A methionine on a surface helix sits in the middle of this site on Xenovulene A biosynthesis cluster protein asL2, from Sordariomycetes, with charged side chains and a proline-rich loop nearby. The starting design was an 80-residue minibinder. All structures were computer models, and all outcomes were predictions drawn from them rather than measurements.

Target sequence: MAAPSLESNWLVQIPNQSGSHVAQARKDSFAEHMSYNKTHIEAGRMVLAGPLVEALPQDGQPPVITGSIMVWKATAGEREMLDKWLSDNPFATSGVWDLTKMECTPFLCGVRKGL

Starting binder sequence: EKSFYERVVKEFFNGGDYEKALEILLKELRRTRKAASESDNEEDERRYEDAKFWFRWFLWEAYYEGYPNADEIYREVLRQ

Backbone model:
Amino acid sequence: MAAPSLESNWLVQIPNQSGSHVAQARKDSFAEHMSYNKTHIEAGRMVLAGPLVEALPQDGQPPVITGSIMVWKATAGEREMLDKWLSDNPFATSGVWDLTKMECTPFLCGVRKGL
Amino acid sequence: EKSFYERVVKEFFNGGDYEKALEILLKELRRTRKAASESDNEEDERRYEDAKFWFRWFLWEAYYEGYPNADEIYREVLRQ
Repeated sequence: MAAPSLESNWLVQIPNQSGSHVAQARKDSFAEHMSYNKTHIEAGRMVLAGPLVEALPQDGQPPVITGSIMVWKATAGEREMLDKWLSDNPFATSGVWDLTKMECTPFLCGVRKGL
Repeated sequence: EKSFYERVVKEFFNGGDYEKALEILLKELRRTRKAASESDNEEDERRYEDAKFWFRWFLWEAYYEGYPNADEIYREVLRQ
């Protein structure tokens, strides 16, 4: 008989680099970033993703984006592979993300609903 | 190499015509929505999901970058 189990996940938070180059780097790499992410989304590995913001948006003002937040389906034994996938991301290779400030937090996911 | 969507989005953010890119993406969204609604085909559903993914993120990025009318279009699409 099968027992229910929670899903092994990593919560990944990556601040953007500081500096005036970031806005242009983000614009220049946006299409590639989304295409890269879509590959991992379709593989079932990236199960939540979006921008981190300074504050949730209010009427008429776009938010100030400060980084990215993601949830990855991966076990403890897969952490090195996750690090490789994150470092291969166009936001990493183009200088948008500051990987030196990345935080990865393991958790067990019991509930996740789609948009 | 590059998908249809990646090429459309990249080309127009590199100084291309934002309204033309939006027109292309919206036309594809409507076409795939209609096809998925009229069939049991998993491929048609996948194509619709792809179109929604790219349209949502293109429009979000356009809104963030301050392109004209992006806020209004964003609200209209989400309402539907």

That methionine, the target's M34, lay against F53, W54 and W57 of the binder's third helix. From the binder's first helix, E6, V9 and K10 met the target around F30, A31 and E32. Each candidate carried one substitution and was compared with the parent, the best design up to that point.

With E49D applied, predicted binding to the target was enhanced. Neither the glutamate nor the shorter aspartate at this third-helix position kept a steady contact with the target, so the contacts did not explain the gain. This candidate became the parent.

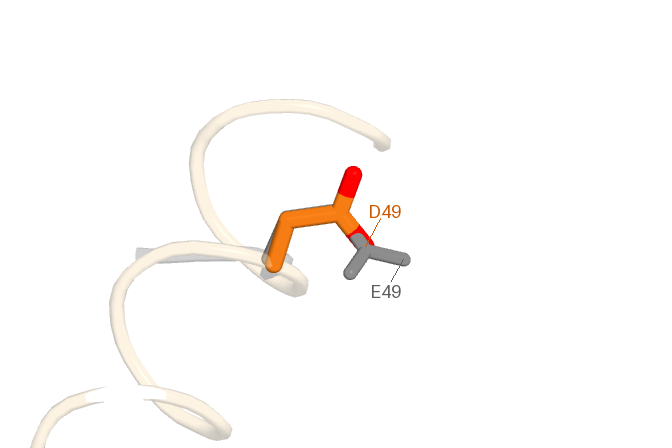
E49D, with the old side chain gray and the new one orange; target residues, blue in these close-ups, are too distant to appear here. In every panel, a dashed line is a polar contact in that particular model; the discussion ignores those that don't recur across predictions.

Modelled binding strength for E61Y was lower than for the parent. The third-helix glutamate had formed a salt bridge with target R26 and rested against F30. Tyrosine kept F30, touched K27 and hydrogen-bonded to its backbone, but these additions apparently could not replace the charge pair.

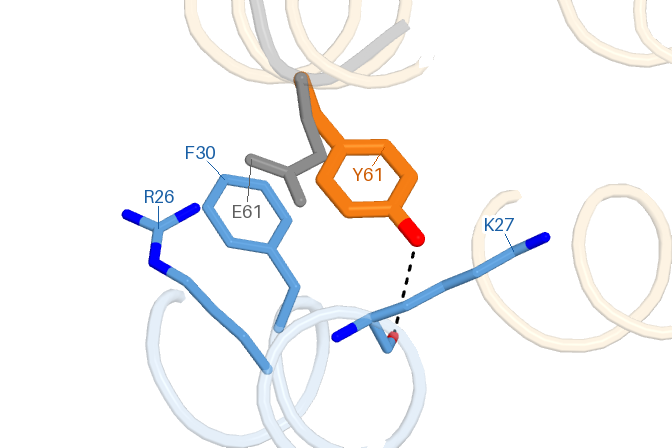
E61Y with target residues R26, K27 and F30.

After Y64K, computed affinity was reduced. Lysine, further along the same helix, still touched target I65 as the tyrosine had, but it brought a positive charge near target R26. Repulsion and the loss of the ring may both have contributed.

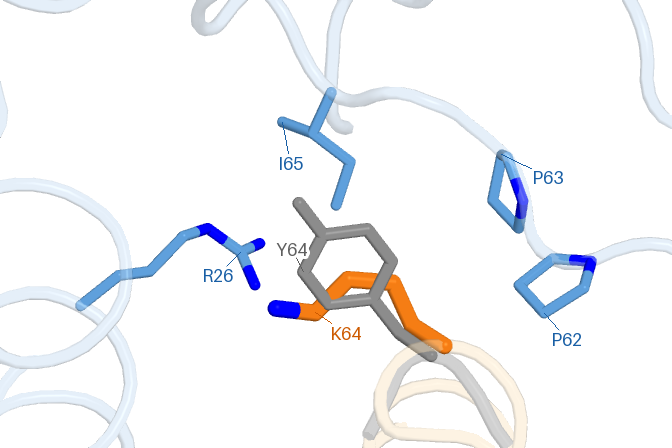
Y64K with target residues R26, P62, P63 and I65.

W54D was predicted to weaken binding sharply. The tryptophan had covered target M34 and S35, and with aspartate the complex could not be modelled reliably. No new contacts could be read, but a small charged group is probably a poor partner for methionine.

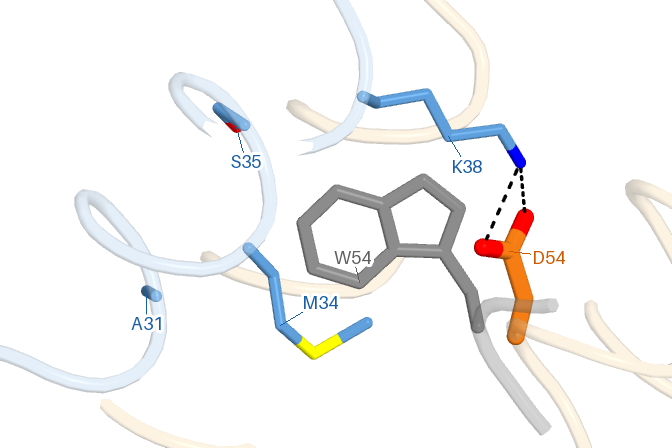
W54D with target residues A31, M34, S35 and K38.

The E61D candidate was expected to bind less strongly than the parent. Aspartate kept both the salt bridge to target R26 and the contact with F30, while binder F13 lost touch with target K27 and F30. Charge alone seemed insufficient: the shorter side chain may have held the bridge only by shifting the binder.

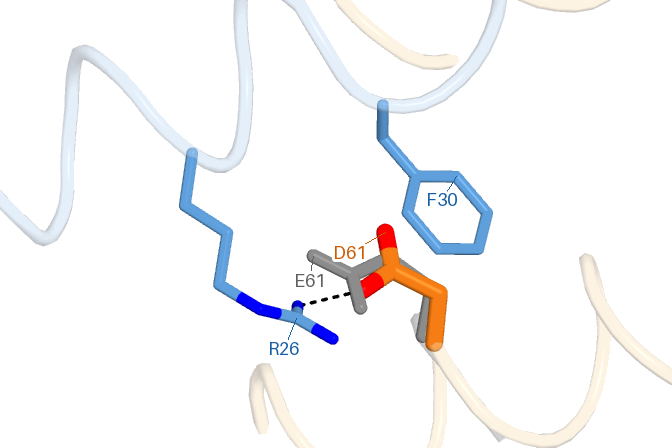
E61D with target residues R26 and F30.

Predicted affinity after D50V was greatly reduced. The third-helix aspartate had made a salt bridge with target K38, despite sitting near the like-charged E42. Valine only grazed them, and binder K2 also lost a salt bridge to target E32. The attraction to K38 probably outweighed any repulsion from E42.

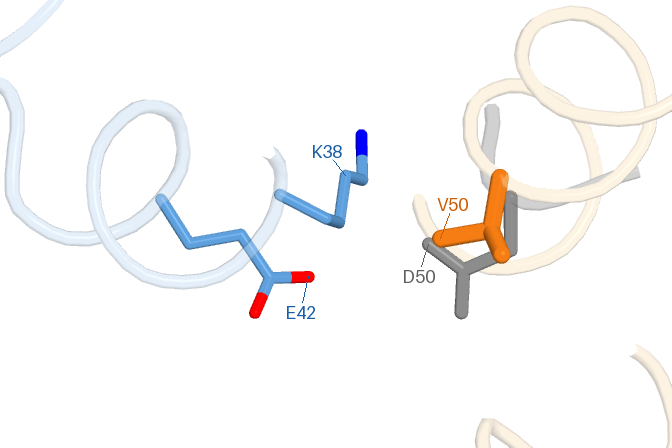
D50V with target residues K38 and E42.

With F13L applied, modelled binding was roughly maintained. The first-helix phenylalanine had touched target K27 and F30, whereas leucine reached only F30. A smaller nonpolar side chain appeared adequate, but with no clear gain the parent kept F13.

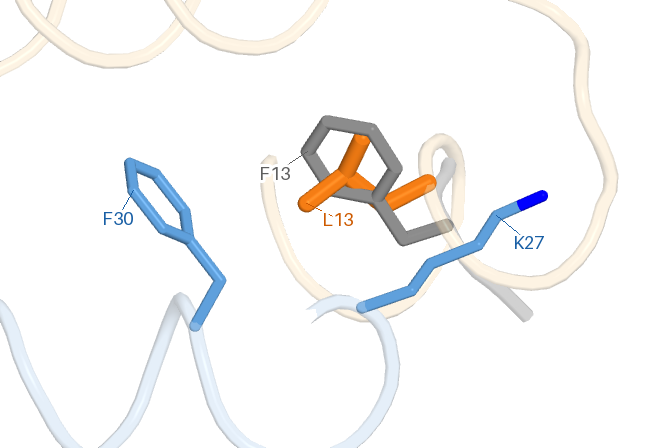
F13L with target residues K27 and F30.

Computed binding strength for E65S fell below the parent's. The third-helix glutamate had lain against target K27, which serine scarcely reached, and binder W60 lost its contact with target P63. Length and negative charge may both help beside this lysine, although no salt bridge was seen.

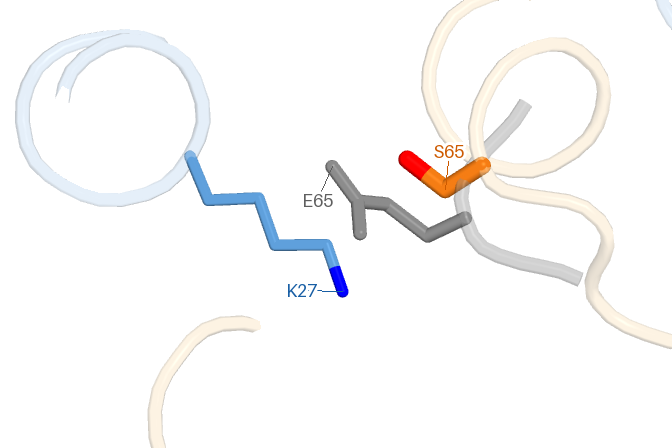
E65S with target residue K27.

After W57D, predicted affinity dropped steeply. Tryptophan had spanned target M34 and P51. Aspartate touched only M34, and binder W60 again came away from target P63. The likely cost was exchanging a broad ring for a charge that is hard to keep hydrated against nonpolar surface.

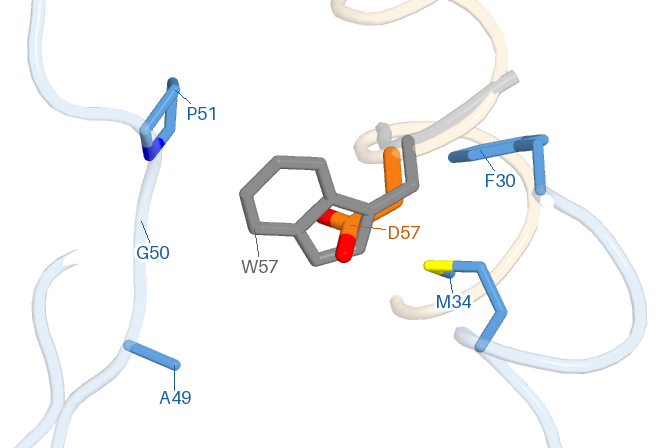
W57D with target residues F30, M34, A49, G50 and P51.

With Y63V applied, binding was predicted to weaken. The tyrosine, late in the third helix, had hydrogen-bonded to the backbone of target Q61 and leaned on P62. Valine lost both and merely brushed target P63, probably being too short to reach along the loop.

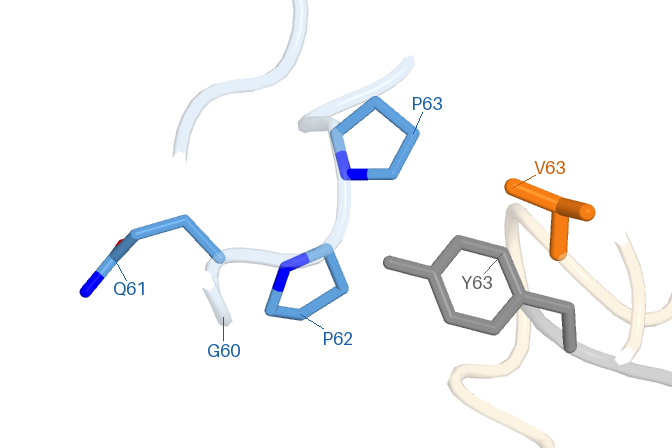
Y63V with target residues G60, Q61, P62 and P63.

Modelled binding strength for Y63W was higher than for the parent. Tryptophan gave up the hydrogen bond but lay along target Q61, P62 and P63. Proline rings sit well against aromatic faces, and together with the valine result this suggested that coverage of the loop mattered more than the bond. E49D/Y63W became the parent.

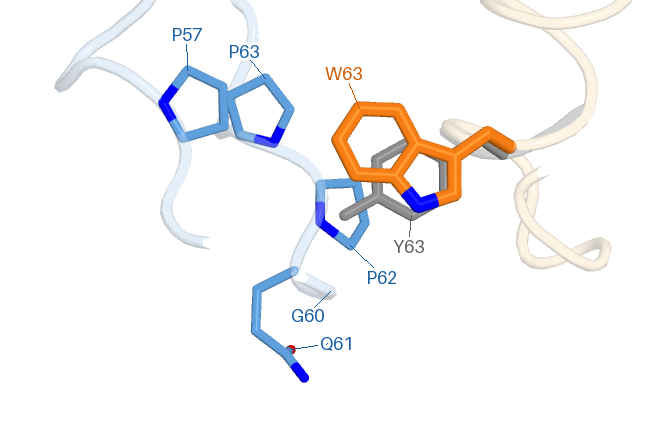
Y63W with target residues P57, G60, Q61, P62 and P63.

Expected affinity after Y64L was reduced. Leucine kept the tyrosine's contact with target I65 and added P63, although binder D50 no longer nestled against target K38. Since an uncharged replacement also fell short, the ring itself may matter here.

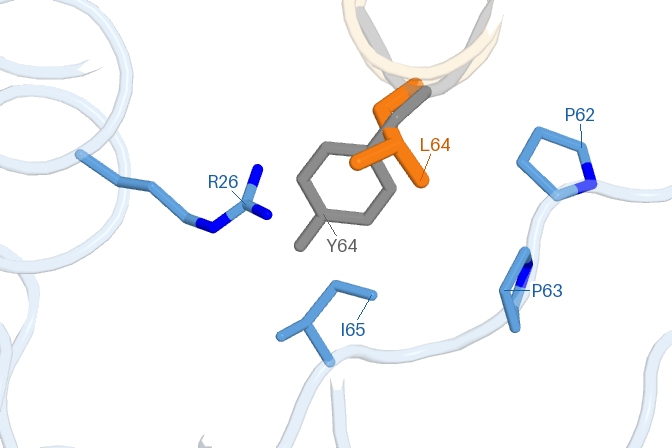
Y64L with target residues R26, P62, P63 and I65.

W60L lowered predicted binding. This third-helix tryptophan had stretched across target P51, P63 and I65, and leucine retained only P51. Binder W57 picked up target A49 and G50, but that apparently did not make up for the uncovered nonpolar surface.

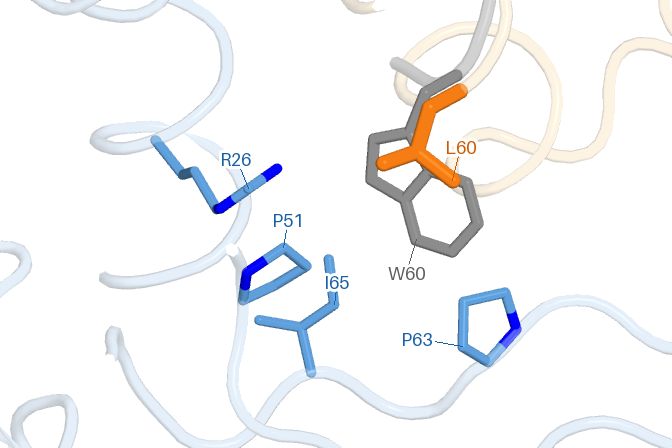
W60L with target residues R26, P51, P63 and I65.

Computed binding strength for R79E was about level with the parent's. Neither side chain, in the binder's C-terminal tail, had a lasting contact with the target, which was consistent with a charge reversal making little difference. The parent kept R79.

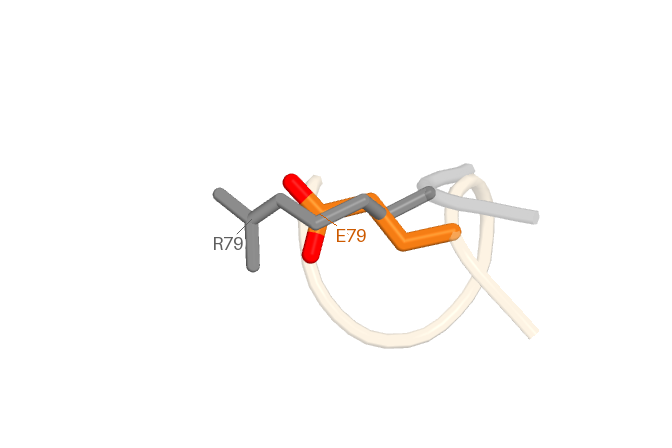
R79E, with no target residue near enough to be drawn.

After E65K, modelled affinity was greatly reduced. Where glutamate had rested on target K27, lysine made only glancing contact with A23 and K27, and binder W60 lost target P63. Serine had shown similar losses at a smaller cost, so a positive charge facing K27 plausibly added to the penalty.

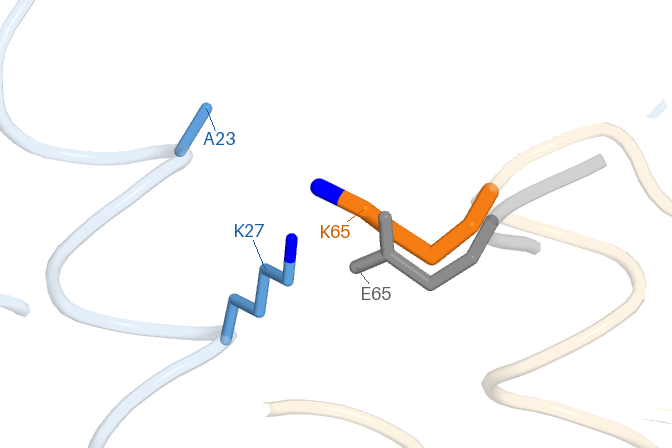
E65K with target residues A23 and K27.

With Y64E applied, predicted binding was much weaker. Glutamate still touched target I65, so the contacts alone did not explain the drop. Lysine, leucine and glutamate had all kept that contact and all fallen short, suggesting that the position favored an aromatic ring and tolerated an acid especially poorly.

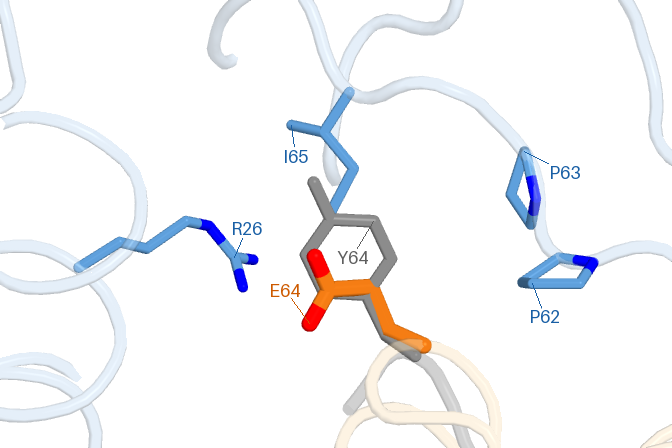
Y64E with target residues R26, P62, P63 and I65.

The E61T candidate was expected to bind more weakly than the parent. Threonine stayed against target F30 but lost the salt bridge to R26. Taken with tyrosine and aspartate, this implied a need for both glutamate's charge and its reach.

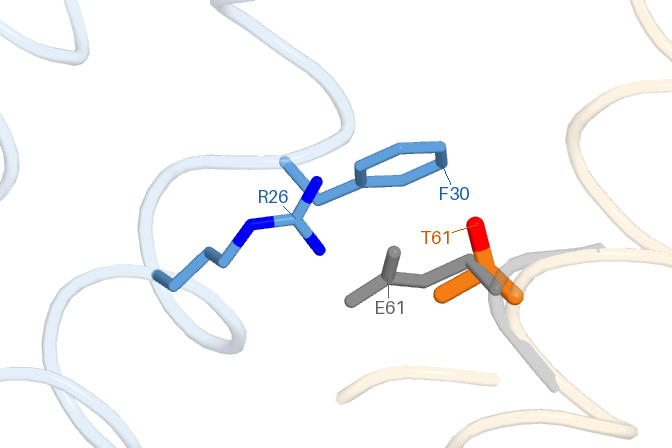
E61T with target residues R26 and F30.

Computed affinity after F53L fell sharply. Phenylalanine had fitted against target M34, K38 and I41, which leucine hardly reached, and binder W57 lost target P51. The ring probably both filled this patch and helped to seat the third helix.

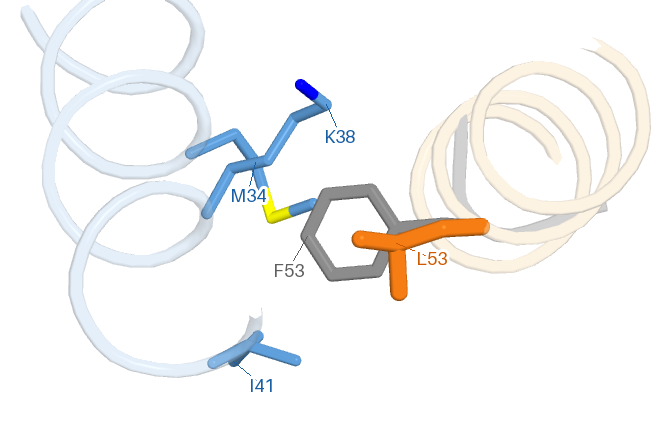
F53L with target residues M34, K38 and I41.

The best design overall was E49D/Y63W. It was predicted to bind far better than the starting design, and its interface was modelled with confidence.

Final binder sequence: EKSFYERVVKEFFNGGDYEKALEILLKELRRTRKAASESDNEEDERRYDDAKFWFRWFLWEAWYEGYPNADEIYREVLRQ

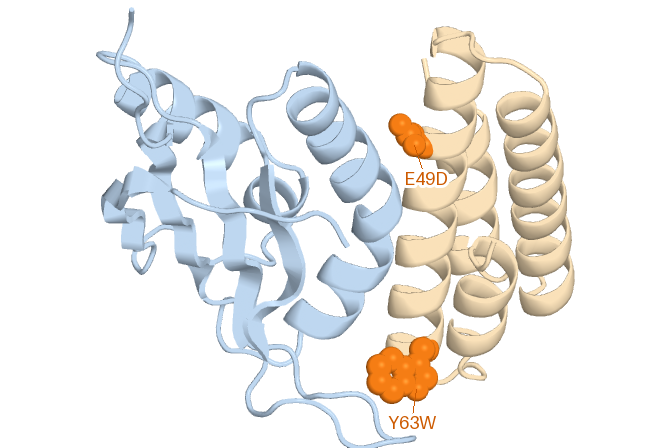
The whole final complex, with the target pale blue, the binder pale orange and the side chains that differ from the start as orange spheres.

For this target, the predictions favor a helix presenting large aromatic side chains. Binder F53, W54 and W57 surround target M34, W60 spans target P51, P63 and I65, and Y64 also meets I65. At binder position 63, tryptophan is preferred over tyrosine or valine against the proline-rich loop. Around these rings, the models favor acids facing the target's basic residues: D50 at K38, E61 at R26 and E65 beside K27. Aspartate is also preferred at binder position 49, for reasons the contacts leave open.

On the binder's first helix, E6, V9 and K10 keep their contacts but were not varied, while position 13 appears to accept leucine, just as position 79 in the tail accepts glutamate. The predictions argue against shrinking the third helix's interface rings, putting acids at 54, 57 or 64, removing the acids at 50, 61 or 65, shortening E61, and placing lysine near the target's R26 or K27.